The target is a YabP/YqfC family sporulation protein from Pumilibacter.

Target sequence: MSFFGEMASALGFDEARLALGYNYIVYNGEAVYIEGVKRILRIDENETAFSVAGGVLYVSGKSLNVADICGGSVTVRGEIFAVYTSKALEKQNGGEKQ

Starting minibinder: MNKKLSKKKQKELEKEIIKLAKKYISKYPGADIMLDVLKFLMRNADVPSEYLEDAANVLTDFYKKNKGDKKELKEFLKEMKEIAEKFLKQ

The predicted pose of the binder on its target:
Amino acid sequence: MSFFGEMASALGFDEARLALGYNYIVYNGEAVYIEGVKRILRIDENETAFSVAGGVLYVSGKSLNVADICGGSVTVRGEIFAVYTSKALEKQNGGEKQ
Amino acid sequence: MNKKLSKKKQKELEKEIIKLAKKYISKYPGADIMLDVLKFLMRNADVPSEYLEDAANVLTDFYKKNKGDKKELKEFLKEMKEIAEKFLKQ
Repeated sequence: MSFFGEMASALGFDEARLALGYNYIVYNGEAVYIEGVKRILRIDENETAFSVAGGVLYVSGKSLNVADICGGSVTVRGEIFAVYTSKALEKQNGGEKQ
Repeated sequence: MNKKLSKKKQKELEKEIIKLAKKYISKYPGADIMLDVLKFLMRNADVPSEYLEDAANVLTDFYKKNKGDKKELKEFLKEMKEIAEKFLKQ
């Protein structure tokens, strides 16, 4: 059982429902490990974008690259400024059209 | 290209696309991980049009980063589409 599966069980979450979603971990602002990636939409030095359950997950930064892909998981390395969801961007922009 | 391929045909298609990709991108740094990205896209797509769209986007980013020839990228994407269409007609 993964660290997040153990934490979900401790908090009373249904692990099967969490397995249908996604999660990510940021290490020292230098890497993001993402589980539950469905599609890879963009790989740029300043932005990587991934399709996940419920929307798009963005990793913003400098000198970004995809360092590893394993199963449904992707590791992005570089100087990490932020990780955003498409839903968070919509709220910040007041529903600005894309 | 909205039709799903059998598992056998999907594996054969993947082999052909990776062979094509190596021809075009092996000269650039980051080719090995880009090949892994392409494998990921094909294995997670429901239909060929989905991964072809995604492949076009990430390969455009890859060529931009490596200052690759846009004419070469266009030919690569055209050949990739032609291979996928060949497998759908079988």

Every structure and effect described here comes from computational prediction, not from measurement.

## Step 1: Binder Tyr24

The first substitution puts histidine in place of Tyr24, a helix 1 residue with no steady target contact. Judged against the parent sequence, the variant's predicted hold is looser. Histidine makes no steady contact either, and binder Lys64 moves away from target Arg42. Neither observation explains the decline.

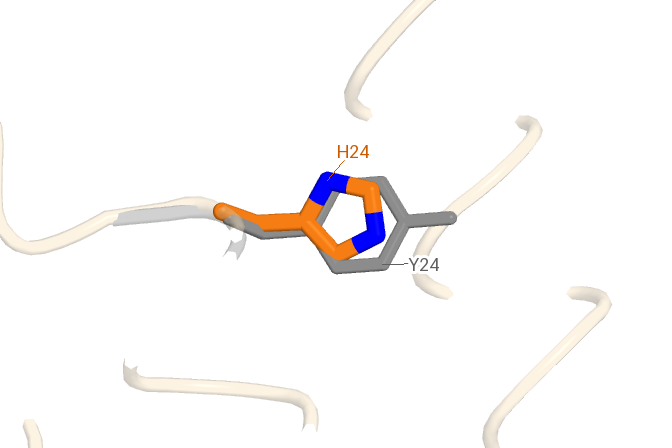
Histidine (orange) in place of Tyr24 (gray), with no target residue (blue in other close-ups) near enough to draw. Here and below, any dashes link polar atoms that lie close in one sampled model; the description keeps to bonds found in a majority of the models.

## Step 2: Binder Leu41

Tryptophan goes in place of Leu41, which rests against target Ile40 from helix 2. The prediction places it far below the parent sequence. The binder has no reliable pose, perhaps because the double ring is too bulky here.

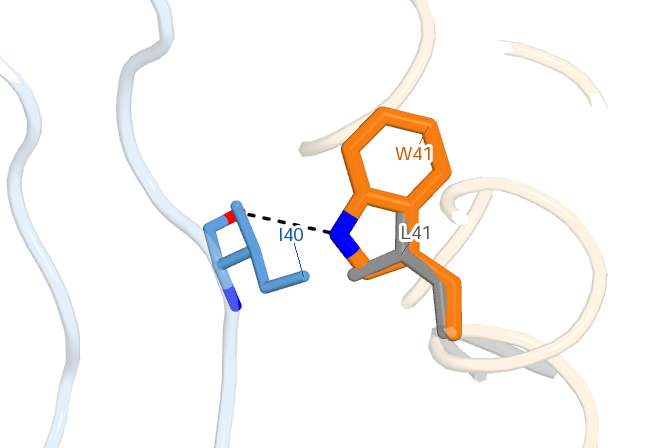
Tryptophan in place of binder Leu41, beside target Ile40.

## Step 3: Binder Asp61

On helix 3, Asp61 touches target Ile43, hydrogen-bonds to its backbone and lies near the target's similarly charged Asp44. With glutamate in place of Asp61, the computed call is much worse. No dependable pose emerges. Since the charge is unchanged, the extra length may spoil the hydrogen bond's geometry.

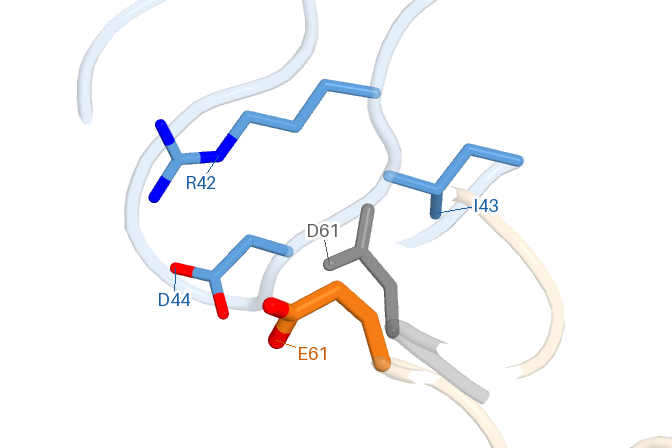
Glutamate in place of Asp61, with target Arg42, Ile43 and Asp44.

## Step 4: Binder Asn57

Next comes methionine in place of Asn57, a helix 3 residue that grazes target Leu41. This yields a binder expected to grip far less firmly than the parent sequence. Its placement becomes uncertain, which so light an original contact does not explain.

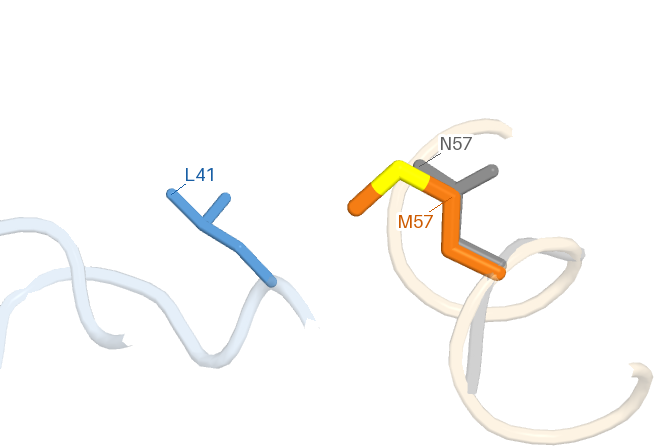
Methionine in place of Asn57, overlaid on the parent's pose near target Leu41.

## Step 5: Binder Asp61

The change is proline in place of Asp61, the hydrogen-bond partner of target Ile43. The modelled effect is a looser hold. Proline only brushes Ile43, binder Val58 loses target Ile40, and binder Lys64 shifts away from target Arg42. The missing hydrogen bond is a likely cause, and proline may also distort the helix.

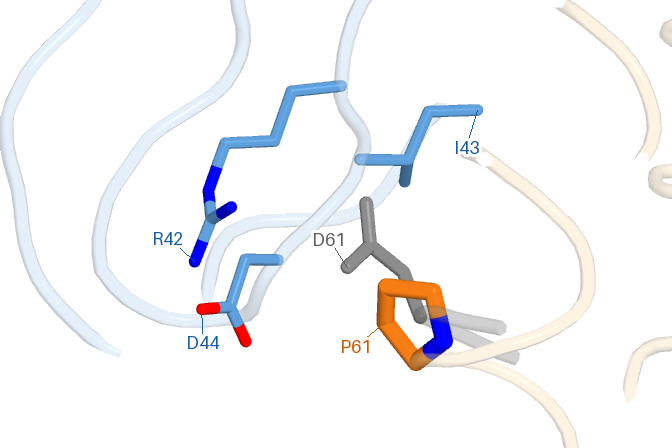
Proline in place of Asp61, with target Arg42, Ile43 and Asp44.

## Step 6: Binder Val37

Alanine goes in place of Val37, which nestles among target Ile40, Ile43 and Ile69 from helix 2. Against the parent sequence, the predicted hold is far looser. The binder finds no convincing position, probably because a lone methyl group cannot fill this hydrophobic patch.

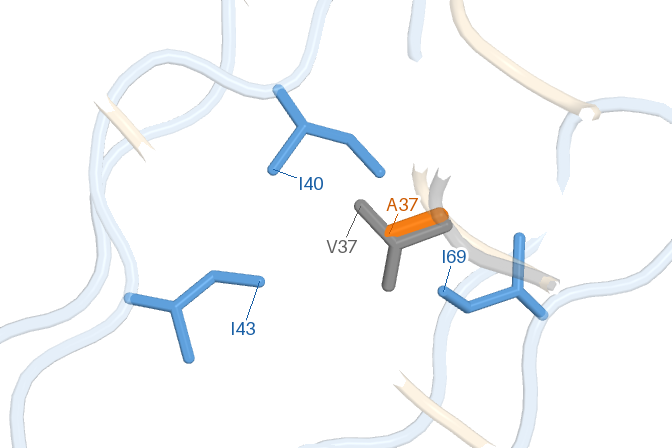
Alanine in place of binder Val37, with target Ile40, Ile43 and Ile69.

## Step 7: Binder Glu53

This step puts arginine in place of Glu53, a helix 3 residue in faint contact with target Arg39. The calculation ranks it below the parent sequence. The new arginine sits near Arg39, so repulsion between positive charges is plausible. Binder Lys64 also leaves the vicinity of target Arg42.

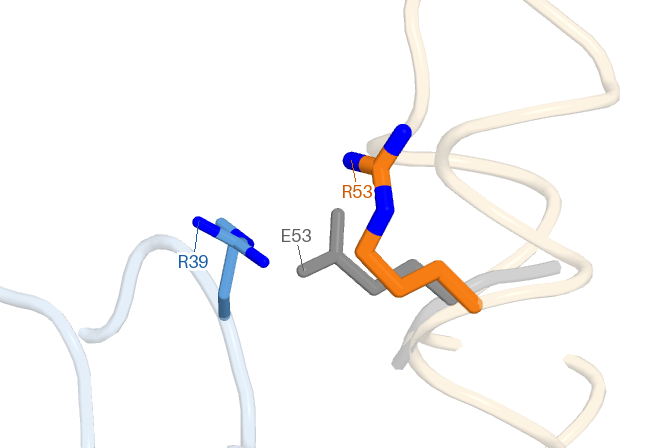
Arginine in place of Glu53, beside target Arg39.

## Step 8: Binder Asp54

Asp54, on helix 3, forms a salt bridge with target Arg39. For glutamine in place of Asp54, the predicted verdict is much worse. No trustworthy pose remains. A neutral amide cannot form a salt bridge, which suggests that this charge pair helps anchor the binder.

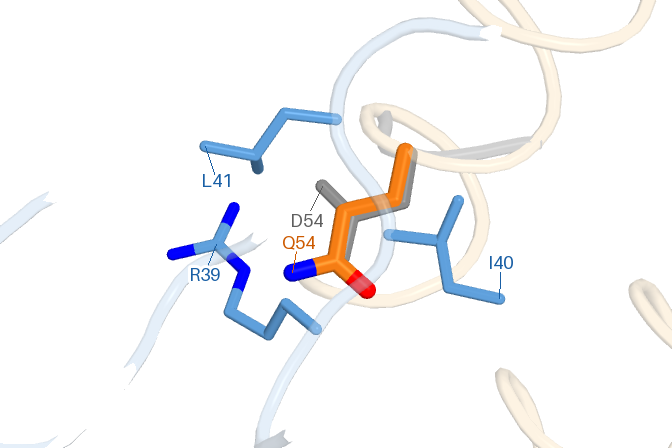
Glutamine in place of Asp54, overlaid on the parent's pose with target Arg39, Ile40 and Leu41.

## Step 9: Binder Asp36

Glutamine goes in place of Asp36, which skims target Ile69 from helix 2. The resulting binder is predicted to grip more firmly, and it becomes the parent sequence. Gln36 lightly touches target Asp68 and Ile69, while binder Asp61 gains a salt bridge with target Arg42. That bridge may help, as may removing a negative charge near Asp68.

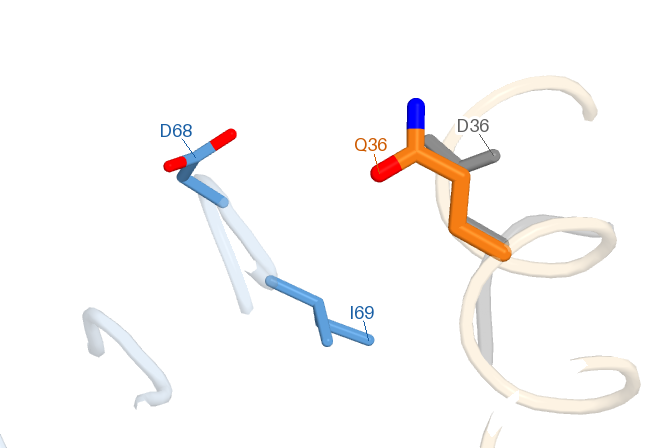
Glutamine in place of Asp36, with target Asp68 and Ile69.

## Step 10: Binder Val58

The substitution is alanine in place of Val58, a helix 3 residue lying against target Ile40 and Ile43. Its computed effect is a far looser hold. The complex has no well-defined arrangement, possibly because alanine leaves a gap in the hydrophobic packing.

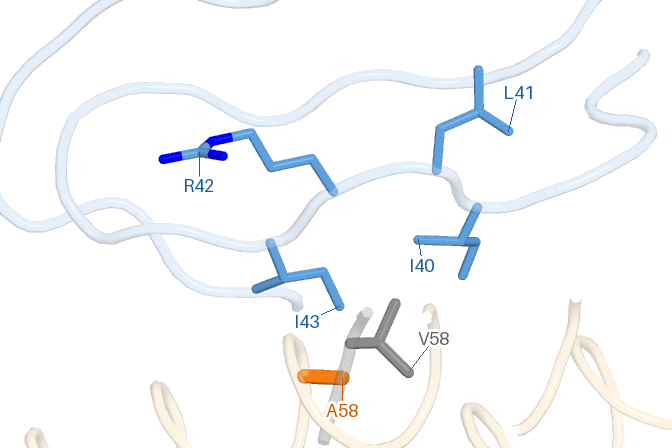
Alanine in place of Val58, with target Ile40, Leu41, Arg42 and Ile43.

## Step 11: Binder Leu41

Valine goes in place of Leu41, which leans on target Ile40. Compared with the parent sequence, the modelled hold is looser. Valine scarcely reaches Ile40, so the shorter side chain seems to give up packing and offer nothing in return.

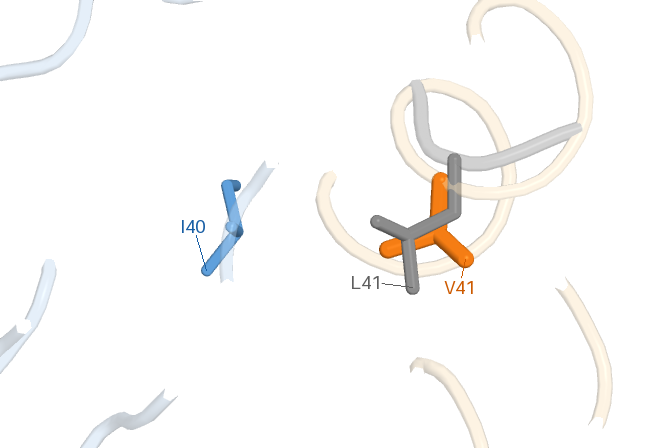
Valine in place of binder Leu41, beside target Ile40.

## Step 12: Binder Lys65

Here arginine stands in place of Lys65, a helix 3 residue that brushes target Glu45, Leu64 and Asn65. The prediction puts it about level with the parent sequence, and lysine stays. Arginine hydrogen-bonds to the Leu64 backbone, but competition from water may leave that bond worth little.

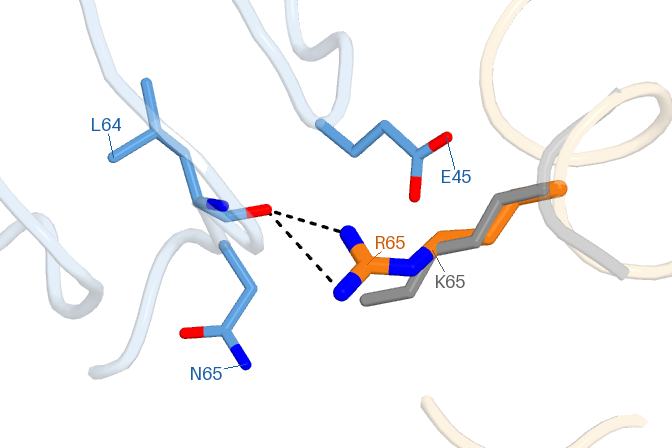
Arginine in place of Lys65, with target Glu45, Leu64 and Asn65.

## Step 13: Binder Phe40

From helix 2, Phe40 presses against target Val37, Lys38, Arg39, Ile40 and Ile69. With tryptophan in place of Phe40, the computed call is much worse. Tryptophan touches target Gly71 and hydrogen-bonds to its backbone, but loses Lys38. Binder Val37 also loses target Ile69, and binder Asp61 its bridge to target Arg42. The larger ring appears to unsettle the wider interface.

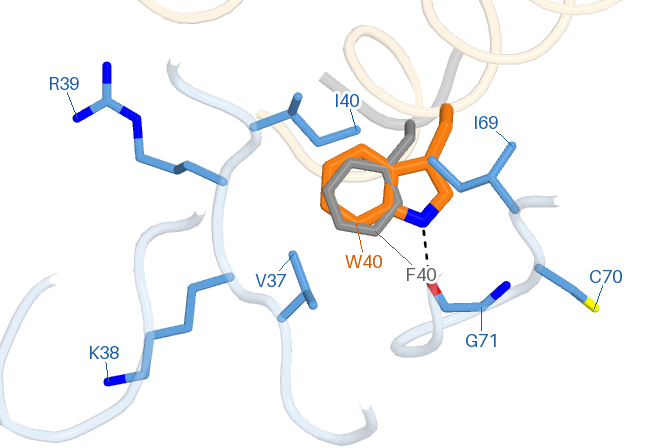
Tryptophan in place of Phe40, among target residues including Lys38, Ile40, Ile69 and Gly71.

## Step 14: Binder Phe40

Valine goes in place of Phe40, whose ring spans target Val37 through Ile40 and reaches Ile69. This gives a binder expected to grip far less firmly than the parent sequence. It cannot be placed reliably, presumably because valine covers too little of that surface.

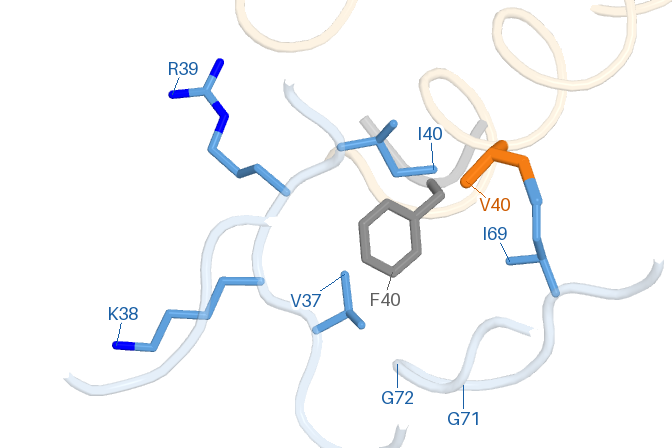
Valine in place of Phe40, among target residues including Val37, Ile40 and Ile69.

## Step 15: Binder Asn57

The change is threonine in place of Asn57, which just reaches target Leu41. The predicted effect is a much looser hold. Threonine keeps that faint contact, but binder Val58 comes away from target Ile43. With methionine also faring badly, asparagine may matter indirectly, by helping to position helix 3.

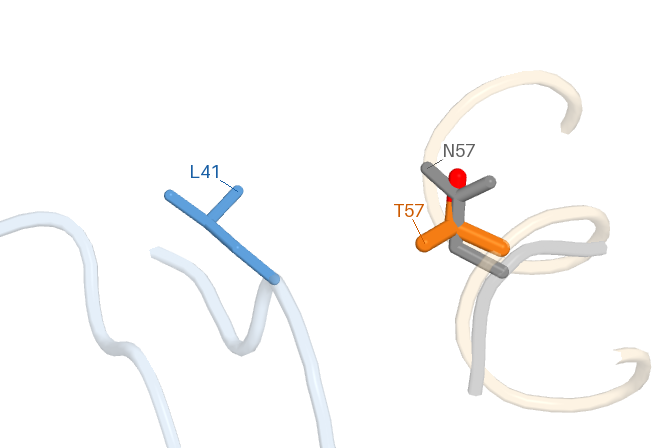
Threonine in place of Asn57, beside target Leu41.

## Step 16: Binder Asp61

Valine goes in place of Asp61, which now pairs with target Arg42 as well as bonding to the Ile43 backbone. Judged against the parent sequence, the expected hold is far looser. No clear pose survives. Valine can make neither polar interaction, and the substitutions here together suggest a need for aspartate's charge and short reach.

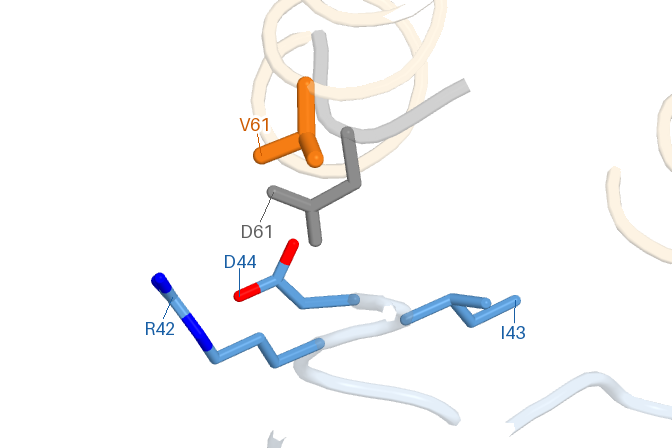
Valine in place of Asp61, with target Arg42, Ile43 and Asp44.

## Step 17: Binder Leu41

This step puts asparagine in place of Leu41, the nonpolar neighbour of target Ile40. The prediction ranks it above the parent sequence, and it is carried forward. Asn41 still lies against Ile40 and adds a hydrogen bond to its backbone. Binder Asn44 gains one to the backbone of target Lys38, and binder Ile33 reaches target Ile69, though binder Val58 loses target Ile40 and Ile43. An amide suits the polar backbone of a strand, and the gains apparently outweigh the lost packing.

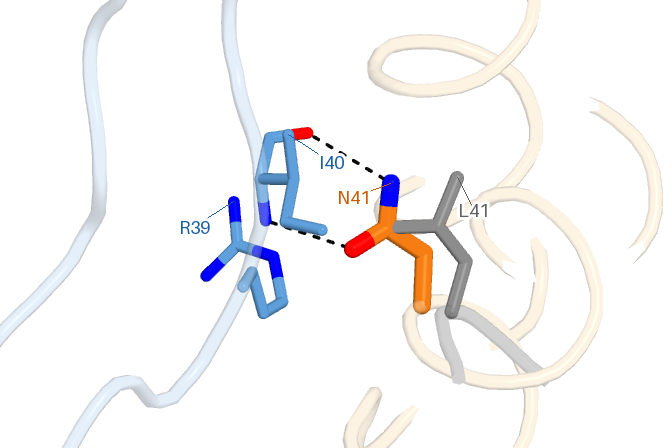
Asparagine in place of binder Leu41, with target Arg39 and Ile40.

## Step 18: Binder Ala45

Ala45 sits in a loop, glancing against target Arg39. For glutamate in place of Ala45, the computed call is no real difference, so alanine stays. Binder Glu45 and Glu50 both gain salt bridges to Arg39. They may add little because binder Asp54 already pairs with that charge.

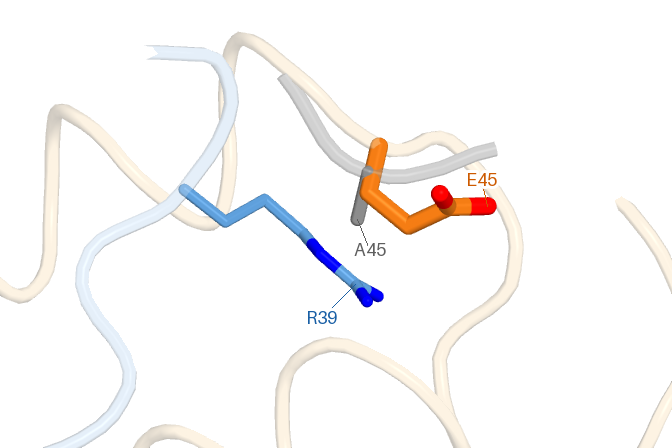
Glutamate in place of Ala45, beside target Arg39.

## The resulting design

The best design carries glutamine in place of Asp36 and asparagine in place of Leu41. It is predicted to bind far better than the starting minibinder, with a confidently modelled interface.

Final sequence: MNKKLSKKKQKELEKEIIKLAKKYISKYPGADIMLQVLKFNMRNADVPSEYLEDAANVLTDFYKKNKGDKKELKEFLKEMKEIAEKFLKQ

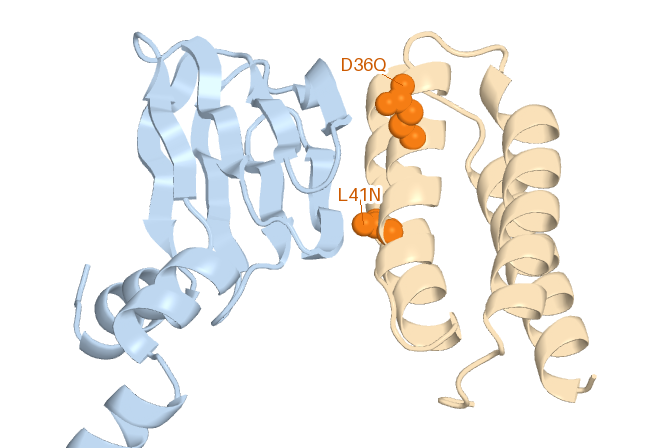
The final complex, with the target pale blue, the binder pale orange and the substituted Gln36 and Asn41 side chains as orange spheres.

## What this target wants

The predictions favor closely fitted hydrophobic side chains on helix 2: Ile33 against target Val66 and Ile69, Val37 among target Ile40, Ile43 and Ile69, and Phe40 across target Val37 through Ile40. On helix 3, they prefer valine to alanine at position 58, which ends up against target Leu41.

Around that core, they favor short polar side chains. Binder Asn41, Asn44 and Asp61 hydrogen-bond to the target backbone at Ile40, Lys38 and Ile43 respectively, while binder Asp54 and Asp61 pair with target Arg39 and Arg42. Near target Asp68, neutral glutamine does better than aspartate at binder position 36.

In the binder, the predictions argue against shrinking Val37 or Val58, resizing Phe40, putting tryptophan or valine at position 41, replacing Asp54 or Asp61, or adding a positive charge at position 53. They also favor keeping Tyr24 and Asn57, despite little or no target contact. Extra polar bonds from positions 45 and 65 bring no clear predicted gain.